# Fitting an antibody to the edge of a cupin

The site on this cupin from Armatimonadota poses a mixed chemical problem. Acidic side chains, small hydrophobic patches and exposed backbone lie close together on its loops and strands. A binder has to cover the greasy parts while offering partners to the polar groups it takes away from water.

Target sequence: MDAKAYCWTDVEEDSPIALLTRRKIQGEQILLANVRLTEGCHVALHQHVSEQMAILVTGHVRWTIGADGDPAQYQLEMRGGEVLHLPSLIWHGVDALADTHFIDVLSPPGAMGVDSQKS

Starting antibody Fv, heavy-chain and light-chain variable domains: VH: EVQLVESGGGLVQPGGSLRLSCAASGFSINYDQIHWVRQAPGKGLEWVAYIAVSGGLTYYADSVKGRFTISADTSKNTAYLQMNSLRAEDTAVYYCARVEFGGPETGGPDYYWGQGTLVTVSS VL: DIQMTQSPSSLSASVGDRVTITCRASQSIDSLLAWYQQKPGKAPKLLIYSANKLQSGVPSRFSGSRSGTDFTLTISSLQPEDFATYYCQQEHRFPFTFGQGTKVEIK

Predicted complex (target, then binder):
């Protein structure tokens, strides 16, 4: 495999839910996602095997951490310049309190929270 | 099966109030967003209000700000639209709608809609 | 607010015809555009999300496309069951806004 350079504007955009767009670059062991949320965007509680670093480039969000009905569930606000480490299988959700830009890093590559179905 | 059932519609005089209910079954409203969308007789669709229940976020169309309040009671799995200071132009069928996120193999989000409840504002 | 200008307001076509309906957004909405079908007396049904993604269970004769702020719904071969009113909706920013609708009548 050779090195490959990317430009975000050349990467396909998708919109898996309202108020959210993303562009993904997938390596063999790492998924990199450029995600933009408009104020009011709601990403429901979910979990995934992939470990995630959520890098908040700009904006303001409220995370919900922990499973529904878990008395240890808590919320955490974050602003631009902050990073959240999400261990494998931790339940999490996020609400955009303002227009927000994330860079998400997932390892291994896999479905992101917005690809999940609650059932 | 996912189901949304609206109730509480009826005839009311201008300046009056009504509370609409959106009873959900087959899913928990706590993790989802609930919308109200209305349609005046013979007219198009108009988005009215939004709640992201677990996030505590609400948004309203300009035409209803200050008069309508969206809320939810998670113990009853029900969303509400409190409508105050009603006007003739609020006459419409009111739908509640829910977005379900699909997995990669099932496609994108599903929107589930209730059957609608008619609100008539007339002297 | 983001305005969605939908055209035409109505059209008549024969079974088998290719039908196109357009929406223009008053500002960029990225790909955050949905298309709905509504039959008389029924709630709307989602056809297309993310501008060009076909919802599960929707016939493949329906497709969506985007060019900048211009969006198109295409029915490649109109069927009798496609008699309905069609709406676009932007999902980029609150307040969400619909186009005014396009009534499609089968001749």
């Amino acid at each position: 495999m050779d090195a490959k350079a990317y430009c975000w504007t050349d990467v396909e955009e998708d919109s898996p839910i309202a108020l959210l767009t993303r562009r993904k670059i997938q390596g063999e062991q790492i998924l990199l996602a450029n995600v933009r949320l408009t104020e009011g965007c709601h990403v429901a509680l979910h979990q995934h095997v992939s470990e995630q670093m959520a890098i908040l480039v700009t904006g303001h969000v409220r995370w919900t951490i922990g499973a529904d009905g878990d008395p240890a569930q808590y919320q955490l606000e974050m602003r631009g310049g902050e990073v959240l480490h999400l261990p494998s299988l931790i339940w999490h959700g996020v609400d955009a309190l303002a227009d927000t830009h994330f860079i998400d890093v997932l390892s291994p590559p896999g479905a992101m929270g917005v690809d999940s179905q609650k059932s | 099966e996912v189901q949304l059932v609206e109730s509480g519609g009826g005839l009311v005089q201008p300046g009056g109030s009504l509370r609409l209910s959106c009873a959900a079954s087959g899913f928990s409203i706590n993790y989802d967003q609930i919308h109200w969308v209305r349609q005046a007789p013979g007219k198009g669709l108009e988005w009215v209000a939004y709640i992201a229940v677990s996030g505590g976020l609400t948004y309203y169309a300009d035409s209803v700000k200050g008069r309508f309040t969206i809320s939810a009671d998670t113990s009853k799995n029900t969303a509400y639209l409190q409508m105050n200071s009603l006007r003739a132009e609020d006459t419409a069928v009111y739908y509640c709608a829910r977005v379900e996120f699909g997995g990669p193999e099932t496609g994108g989000p599903d929107y589930y809609w209730g059957q609608g409840t008619l609100v008539t504002v007339s002297s | 607010d983001i305005q969605m200008t939908q055209s035409p307001s109505s059209l008549s076509a024969s079974v088998g015809d290719r039908v196109t309906i357009t929406c223009r957004a008053s500002q960029s909405i990225d790909s955050l555009l949905a298309w709905y079908q509504q039959k008389p007396g029924k709630a709307p049904k989602l056809l297309i999300y993310s501008a060009n993604k076909l919802q599960s269970g929707v016939p493949s004769r329906f497709s969506g496309s985007r060019s900048g702020t211009d969006f198109t719904l295409t029915i490649s071969s109109l069927q009798p069951e496609d008699f309905a009113t069609y709406y676009c909706q932007q999902e980029h920013r609150f307040p969400f806004t619909f186009g005014q609708g396009t009534k499609v009548e089968i001749k």

All structures and binding outcomes here are computed, and none has been tested by experiment. Numbering runs sequentially along each chain rather than following an antibody scheme. Antibody residues are labelled heavy-chain or light-chain, and all others belong to the target. Each variant is made from, and compared with, the best design so far, called the reference.

## 1. Heavy-chain Y50K and light-chain L32F

This pair is predicted to diminish binding sharply. In the reference, heavy-chain Tyr50 in CDR-H2 hydrogen-bonds to the Gly40 backbone, and light-chain Leu32 in CDR-L1 rests against Ser15 and the stretch from Ala18 to Thr21. The variant has no reliable pose, so a misplaced charge and a crowding ring are only possible explanations.

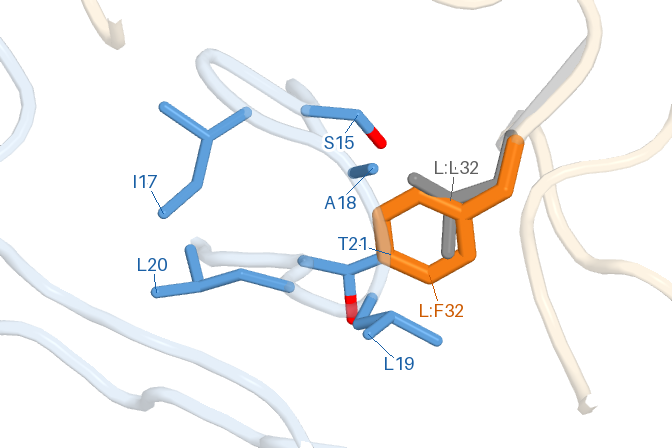
Light-chain L32F laid onto the reference pose near Ser15 and Ile17 to Thr21, with the old side chain gray, the new one orange and target residues blue. Each close-up shows one of several predicted models, with close polar atoms joined by dashes; the description keeps to bonds found in a majority of the models.

## 2. Heavy-chain Y31N and light-chain H92K

Together these replacements are predicted to boost binding. Heavy-chain Asn31 in CDR-H1 keeps its backbone hydrogen bond to His42 but gives up the tyrosine's contacts with Leu45 and Asp68. Light-chain Lys92 in CDR-L3 preserves a backbone bond to Thr38. The contacts do not explain the gain, though added positive charge may suit this acidic site. Both replacements enter the reference.

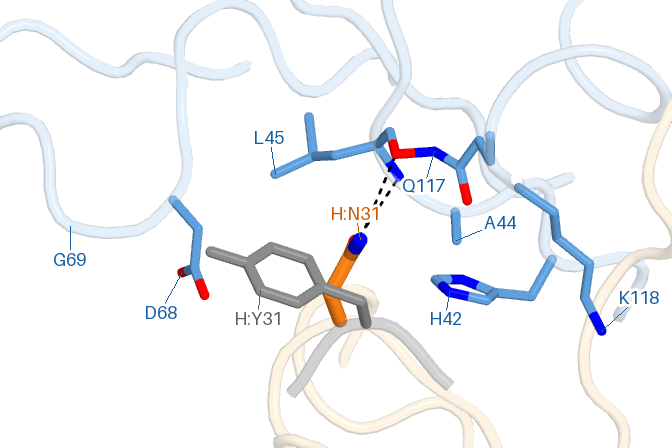
Heavy-chain Y31N near His42, Leu45 and Asp68.

## 3. Heavy-chain A52P and light-chain S50D

The variant is predicted to diminish binding. Heavy-chain Pro52 still lies against His42, and light-chain Asp50 in CDR-L2 keeps a bond to the Ser15 backbone, but its carboxylate now meets the like-charged Asp14. Heavy-chain hydrogen bonds also shift: Asp68 and Gly40 lose partners, and His42 changes partners. Repulsion or a reshaped CDR-H2 could be responsible.

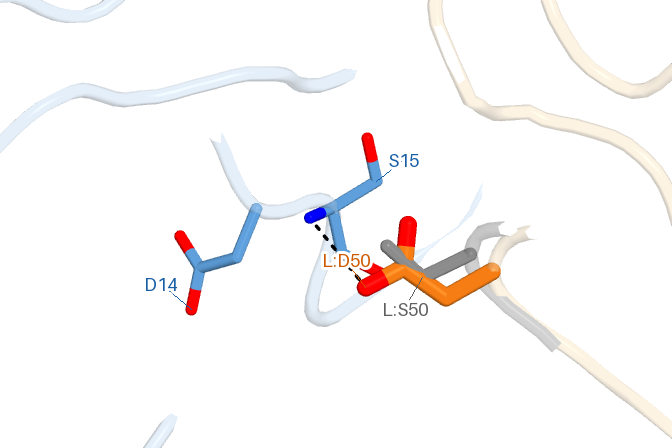
Light-chain S50D beside Asp14 and Ser15.

## 4. Heavy-chain L57R and F101N, light-chain L32Q

These three are predicted to diminish binding. Heavy-chain Arg57 gains a salt bridge to Glu39 but leaves Gly40 and Asp95. Heavy-chain Asn101 in CDR-H3 trades Ala44 for Val114, while light-chain Gln32 bonds to the Leu20 backbone and loses packing on Ala18 and Leu19. The new polar contacts may not repay the removal of three hydrophobic side chains.

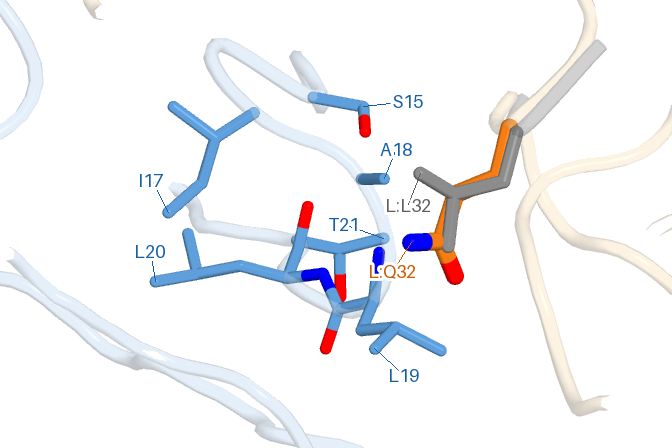
Light-chain L32Q near Ser15, Leu20 and Thr21.

## 5. Heavy-chain A52K and Y59N

Here the replacements are predicted to diminish binding greatly, and no dependable pose emerges. In the reference, heavy-chain Ala52 sits against His42, where a lysine may not fit. Heavy-chain Tyr59 covers Glu39 and Gly40 and hydrogen-bonds to the glutamate, a reach that asparagine probably lacks.

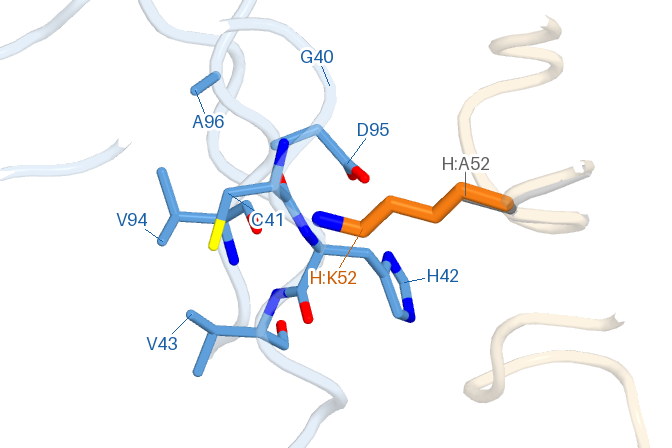
Heavy-chain A52K laid onto the reference pose near Gly40, His42 and Asp95.

## 6. Heavy-chain F101M and light-chain L32P

This combination is predicted to boost binding. Heavy-chain Met101 retains the phenylalanine's contacts with Ile17, Ala44 and Gln117. Light-chain Pro32 touches only Ser15 and Thr21, while light-chain Asp30 and Lys53 gain packing on Glu13 and Asp14, respectively. Flexible methionine may fit more easily, or proline may steady CDR-L1, but their effects cannot be separated. Both are carried forward.

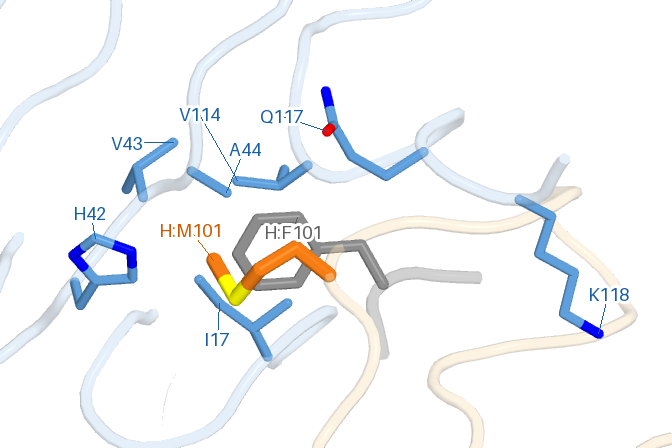
Heavy-chain F101M among Ile17, Ala44 and Gln117.

## 7. Heavy-chain D32Y and E105P, light-chain F96H

The trio is predicted to diminish binding severely, with no trustworthy pose. In the reference, heavy-chain Asp32 only grazes His42 and heavy-chain Glu105 has no lasting contact, whereas light-chain Phe96 covers Ala18 and Leu19. Polar histidine may suit that hydrophobic patch poorly, although the other replacements could distort their loops.

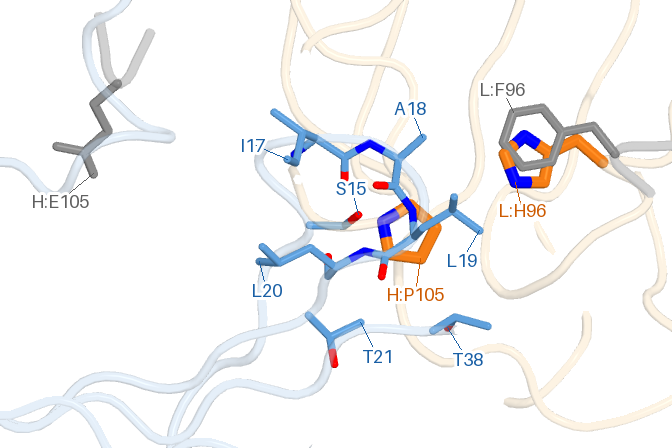
Light-chain F96H and heavy-chain E105P laid onto the reference pose, with Ala18, Leu19 and Thr38.

## 8. Light-chain S56I and R93F

These replacements are predicted to diminish binding markedly. Light-chain Ser56 merely brushes Lys118, and isoleucine there makes no stable contact. Light-chain Phe93 keeps the arginine's packing on Thr38 but cannot form its salt bridge to Asp99, which seems the likelier cost.

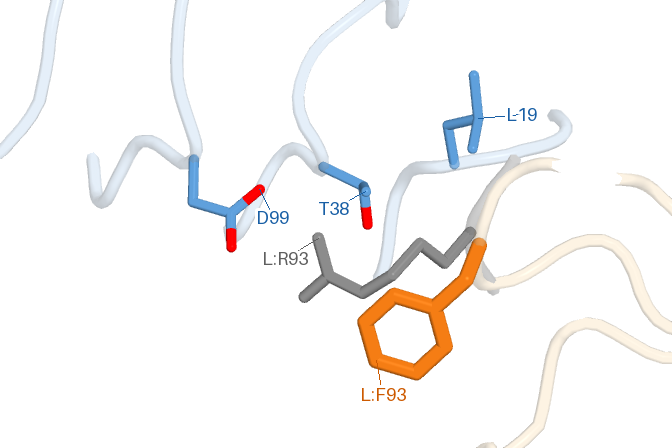
Light-chain R93F near Leu19, Thr38 and Asp99.

## 9. Heavy-chain Y50R and G103T, light-chain P32F

Combined, they are predicted to diminish binding steeply. Heavy-chain Arg50 still bonds to Gly40, and light-chain Phe32 still meets Ser15 and Thr21. Heavy-chain Thr103, however, loses the glycine's backbone-to-backbone bond with Asp115 and only skims Lys118. Heavy-chain Asn31 also loses contacts it has in this reference with His42 and Asp68. Glycine may allow a CDR-H3 shape that threonine resists.

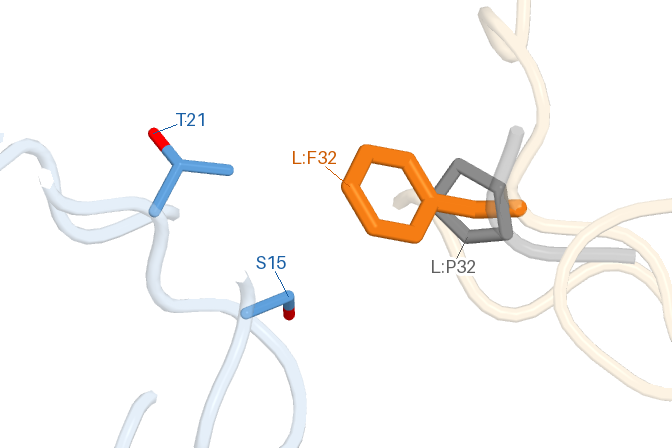
Light-chain P32F beside Ser15 and Thr21, with the reference laid onto the variant's pose.

## 10. Heavy-chain L57M and light-chain R93E

The two are predicted to diminish binding. Heavy-chain Met57 packs on Gly40 and Asp95 as leucine does. Light-chain Glu93 loses the Asp99 salt bridge and most contact with Thr38, again suggesting that arginine matters. The penalty is milder than in variant 8 despite the reversed charge, which the contacts do not clearly explain.

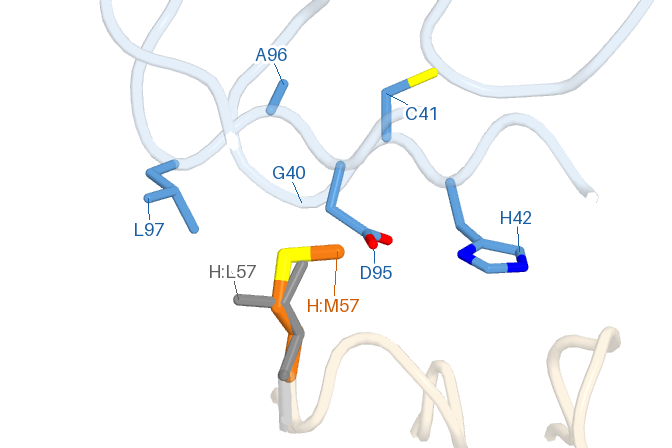
Heavy-chain L57M near Gly40, Asp95 and Leu97.

## 11. Light-chain R93L and F94W

This CDR-L3 pair is predicted to diminish binding by a wide margin. Light-chain Leu93 lacks the salt bridge and scarcely reaches Thr38. Light-chain Trp94 stays on Leu19 and exchanges Gly40 packing for a bond to the Glu39 backbone, which apparently cannot make up the losses.

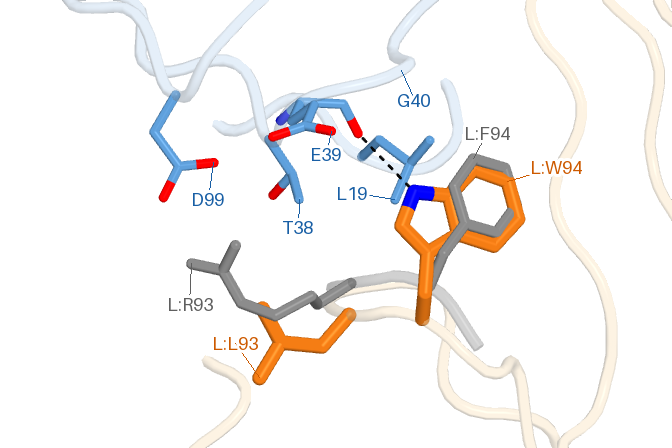
Light-chain R93L and F94W near Leu19, Thr38, Glu39, Gly40 and Asp99.

## 12. Heavy-chain Y59W and light-chain S31A

Together they are predicted to diminish binding. Heavy-chain Trp59 still covers Glu39 and Gly40, and light-chain Ala31 keeps its backbone bond to Glu13. Each replacement, though, removes a hydroxyl that bonds to a glutamate, Glu39 and Glu13 respectively. Covering a carboxylate without supplying a donor is a plausible cost.

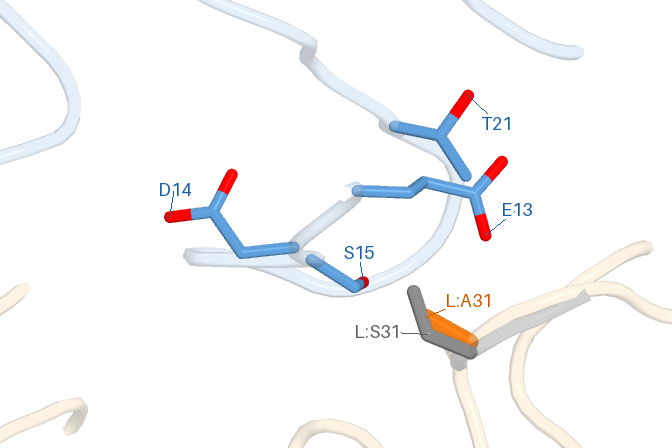
Light-chain S31A beside Glu13, Asp14 and Ser15.

## 13. Light-chain Y49W and F94S

The variant is predicted to diminish binding drastically, and its pose is uncertain. In the reference, light-chain Tyr49 is a framework residue that hardly meets Ser15, while light-chain Phe94 covers Leu19 and Gly40. Serine would probably leave that surface bare, though the larger framework ring could also interfere.

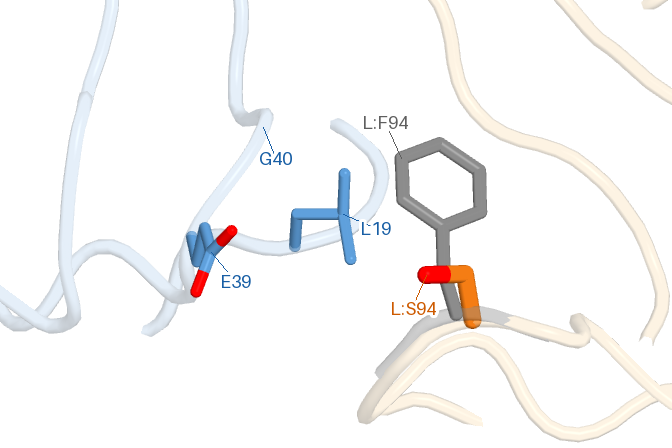
Light-chain F94S laid onto the reference pose near Leu19, Glu39 and Gly40.

## 14. Heavy-chain L57R and light-chain R93Y

These are predicted to diminish binding substantially. Heavy-chain Arg57 moves from Gly40 to Leu97, keeping Asp95 but forming no salt bridge this time, and heavy-chain Gly55 loses its bond to Arg62. Light-chain Tyr93 retains Thr38 but not Asp99. As before, a ring seems a poor substitute for that ion pair.

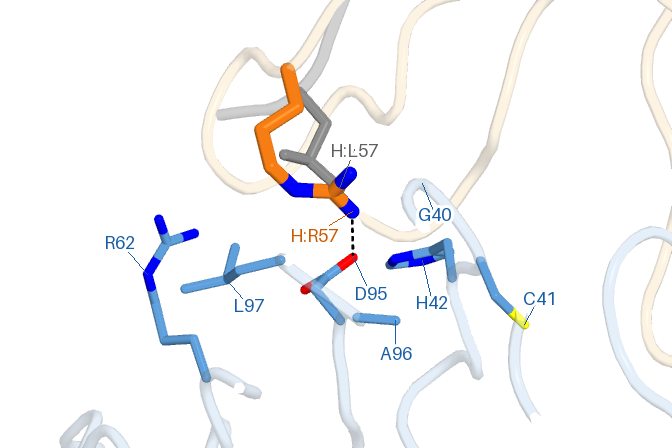
Heavy-chain L57R near Gly40, Arg62, Asp95 and Leu97.

## 15. Heavy-chain V99T, E100R and P104L

This CDR-H3 set is predicted to boost binding. Heavy-chain Arg100 hydrogen-bonds to the Pro16 backbone, whereas the glutamate lies against Lys118. Heavy-chain position 99 still makes no lasting contact, and heavy-chain position 104 shifts its glancing touch from Asp115 to Gln117. The new bond and a charge better suited to an acidic site may help, but none of the replacements is tested alone. All three join the reference.

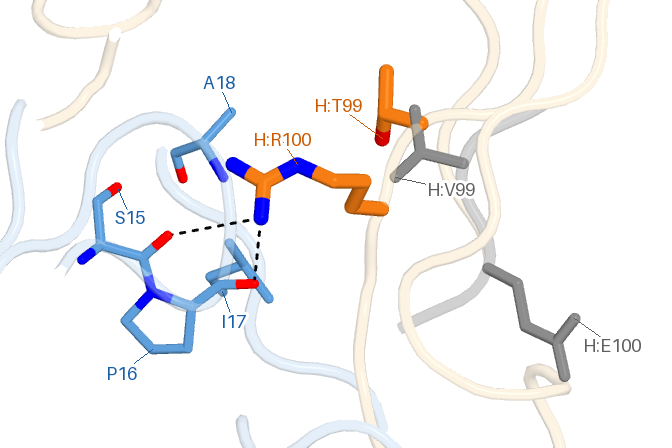
Heavy-chain E100R and V99T near Ser15 to Ala18, with the previous reference laid onto the variant's pose.

## 16. Heavy-chain L57F, R100G and G103L

The three are predicted to diminish binding strongly. Heavy-chain Phe57 keeps the leucine's contacts, but heavy-chain Gly100 cannot bond to Pro16 as arginine does. Heavy-chain Leu103 packs on Lys118 and forfeits the glycine's backbone bond, which in this reference goes to Gly113. CDR-H3 thus appears to lose anchors on two target loops.

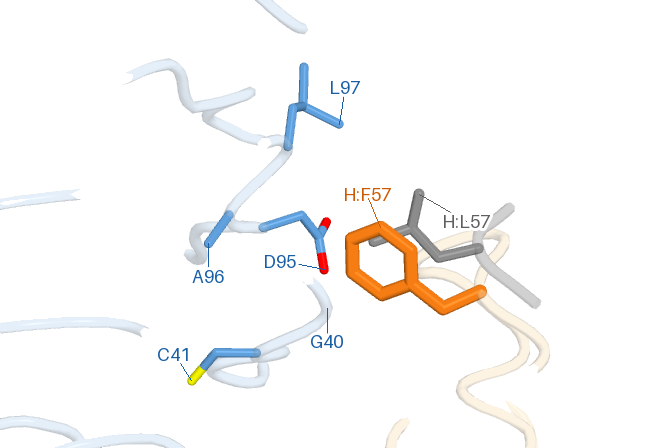
Heavy-chain L57F near Gly40, Asp95 and Leu97.

## 17. Heavy-chain N30L, L57I and G103Y

Taken together, these are predicted to diminish binding greatly. Heavy-chain Leu30 cannot replace the asparagine's hydrogen bond to Asp68, and heavy-chain Ile57 reaches Gly40 but no longer Asp95 or Leu97. Heavy-chain Tyr103 packs on His46 instead of bonding to Gly113. Any of these losses could contribute.

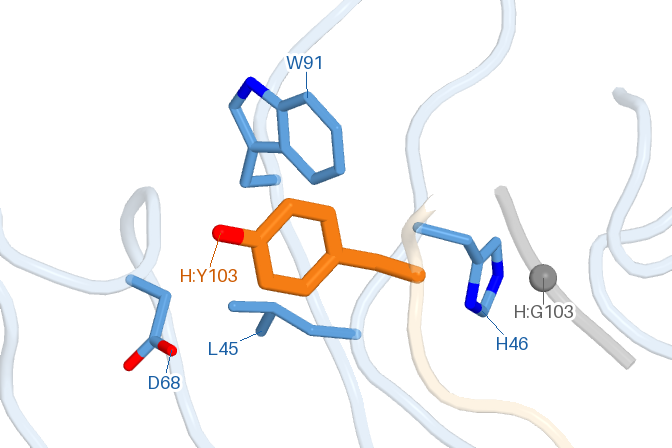
Heavy-chain G103Y near Leu45, His46, Asp68 and Trp91, with the reference laid onto the variant's pose.

## The resulting design

Variant 15 is the best overall, with a confidently modelled interface and much better predicted binding than the start. It carries heavy-chain Y31N, V99T, E100R, F101M and P104L, and light-chain L32P and H92K.

Final sequence: VH: EVQLVESGGGLVQPGGSLRLSCAASGFSINNDQIHWVRQAPGKGLEWVAYIAVSGGLTYYADSVKGRFTISADTSKNTAYLQMNSLRAEDTAVYYCARTRMGGLETGGPDYYWGQGTLVTVSS VL: DIQMTQSPSSLSASVGDRVTITCRASQSIDSPLAWYQQKPGKAPKLLIYSANKLQSGVPSRFSGSRSGTDFTLTISSLQPEDFATYYCQQEKRFPFTFGQGTKVEIK

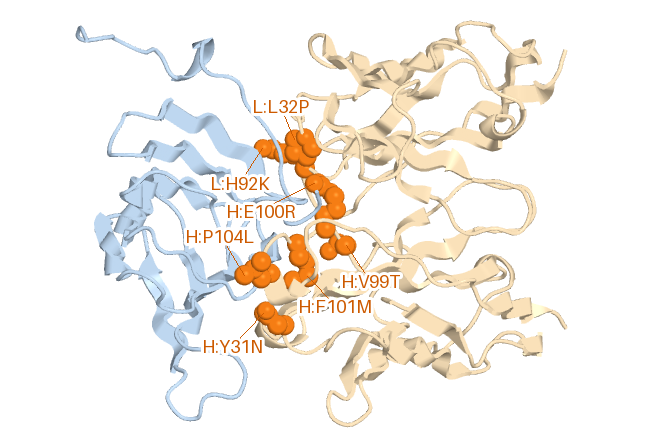
The final complex, with the target pale blue, the antibody pale orange and the side chains that differ from the start as orange spheres.

## What this target wants

Because every variant combines replacements, preferences at single positions are inferences. The predictions favor cations and hydrogen-bond donors opposite the target's acids: light-chain Arg93 at Asp99, light-chain Lys53 at Glu12, light-chain Ser31 at Glu13, heavy-chain Tyr59 at Glu39 and heavy-chain Asn30 at Asp68. They also favor satisfying exposed backbone, with heavy-chain Tyr50 at Gly40, heavy-chain Arg100 at Pro16 and heavy-chain Gly103 at Gly113.

Nonpolar contacts seem to need the right size. The best model has light-chain Phe94 and Phe96 over the Ala18 and Leu19 patch, heavy-chain Leu57 across Gly40, Asp95 and Leu97, and heavy-chain Met101 on Ala44. Compact heavy-chain Ala52 meets His42, and light-chain Pro32 meets Ser15 and Thr21.

The predictions argue against replacing light-chain Arg93 or heavy-chain Gly103, since every variant that does so fares worse. They also discourage phenylalanine at light-chain position 32, an acid beside Asp14, and polar residues over Leu19. Positive charge is no general remedy: variants that place it at heavy-chain position 50, 52 or 57 are all predicted to diminish binding.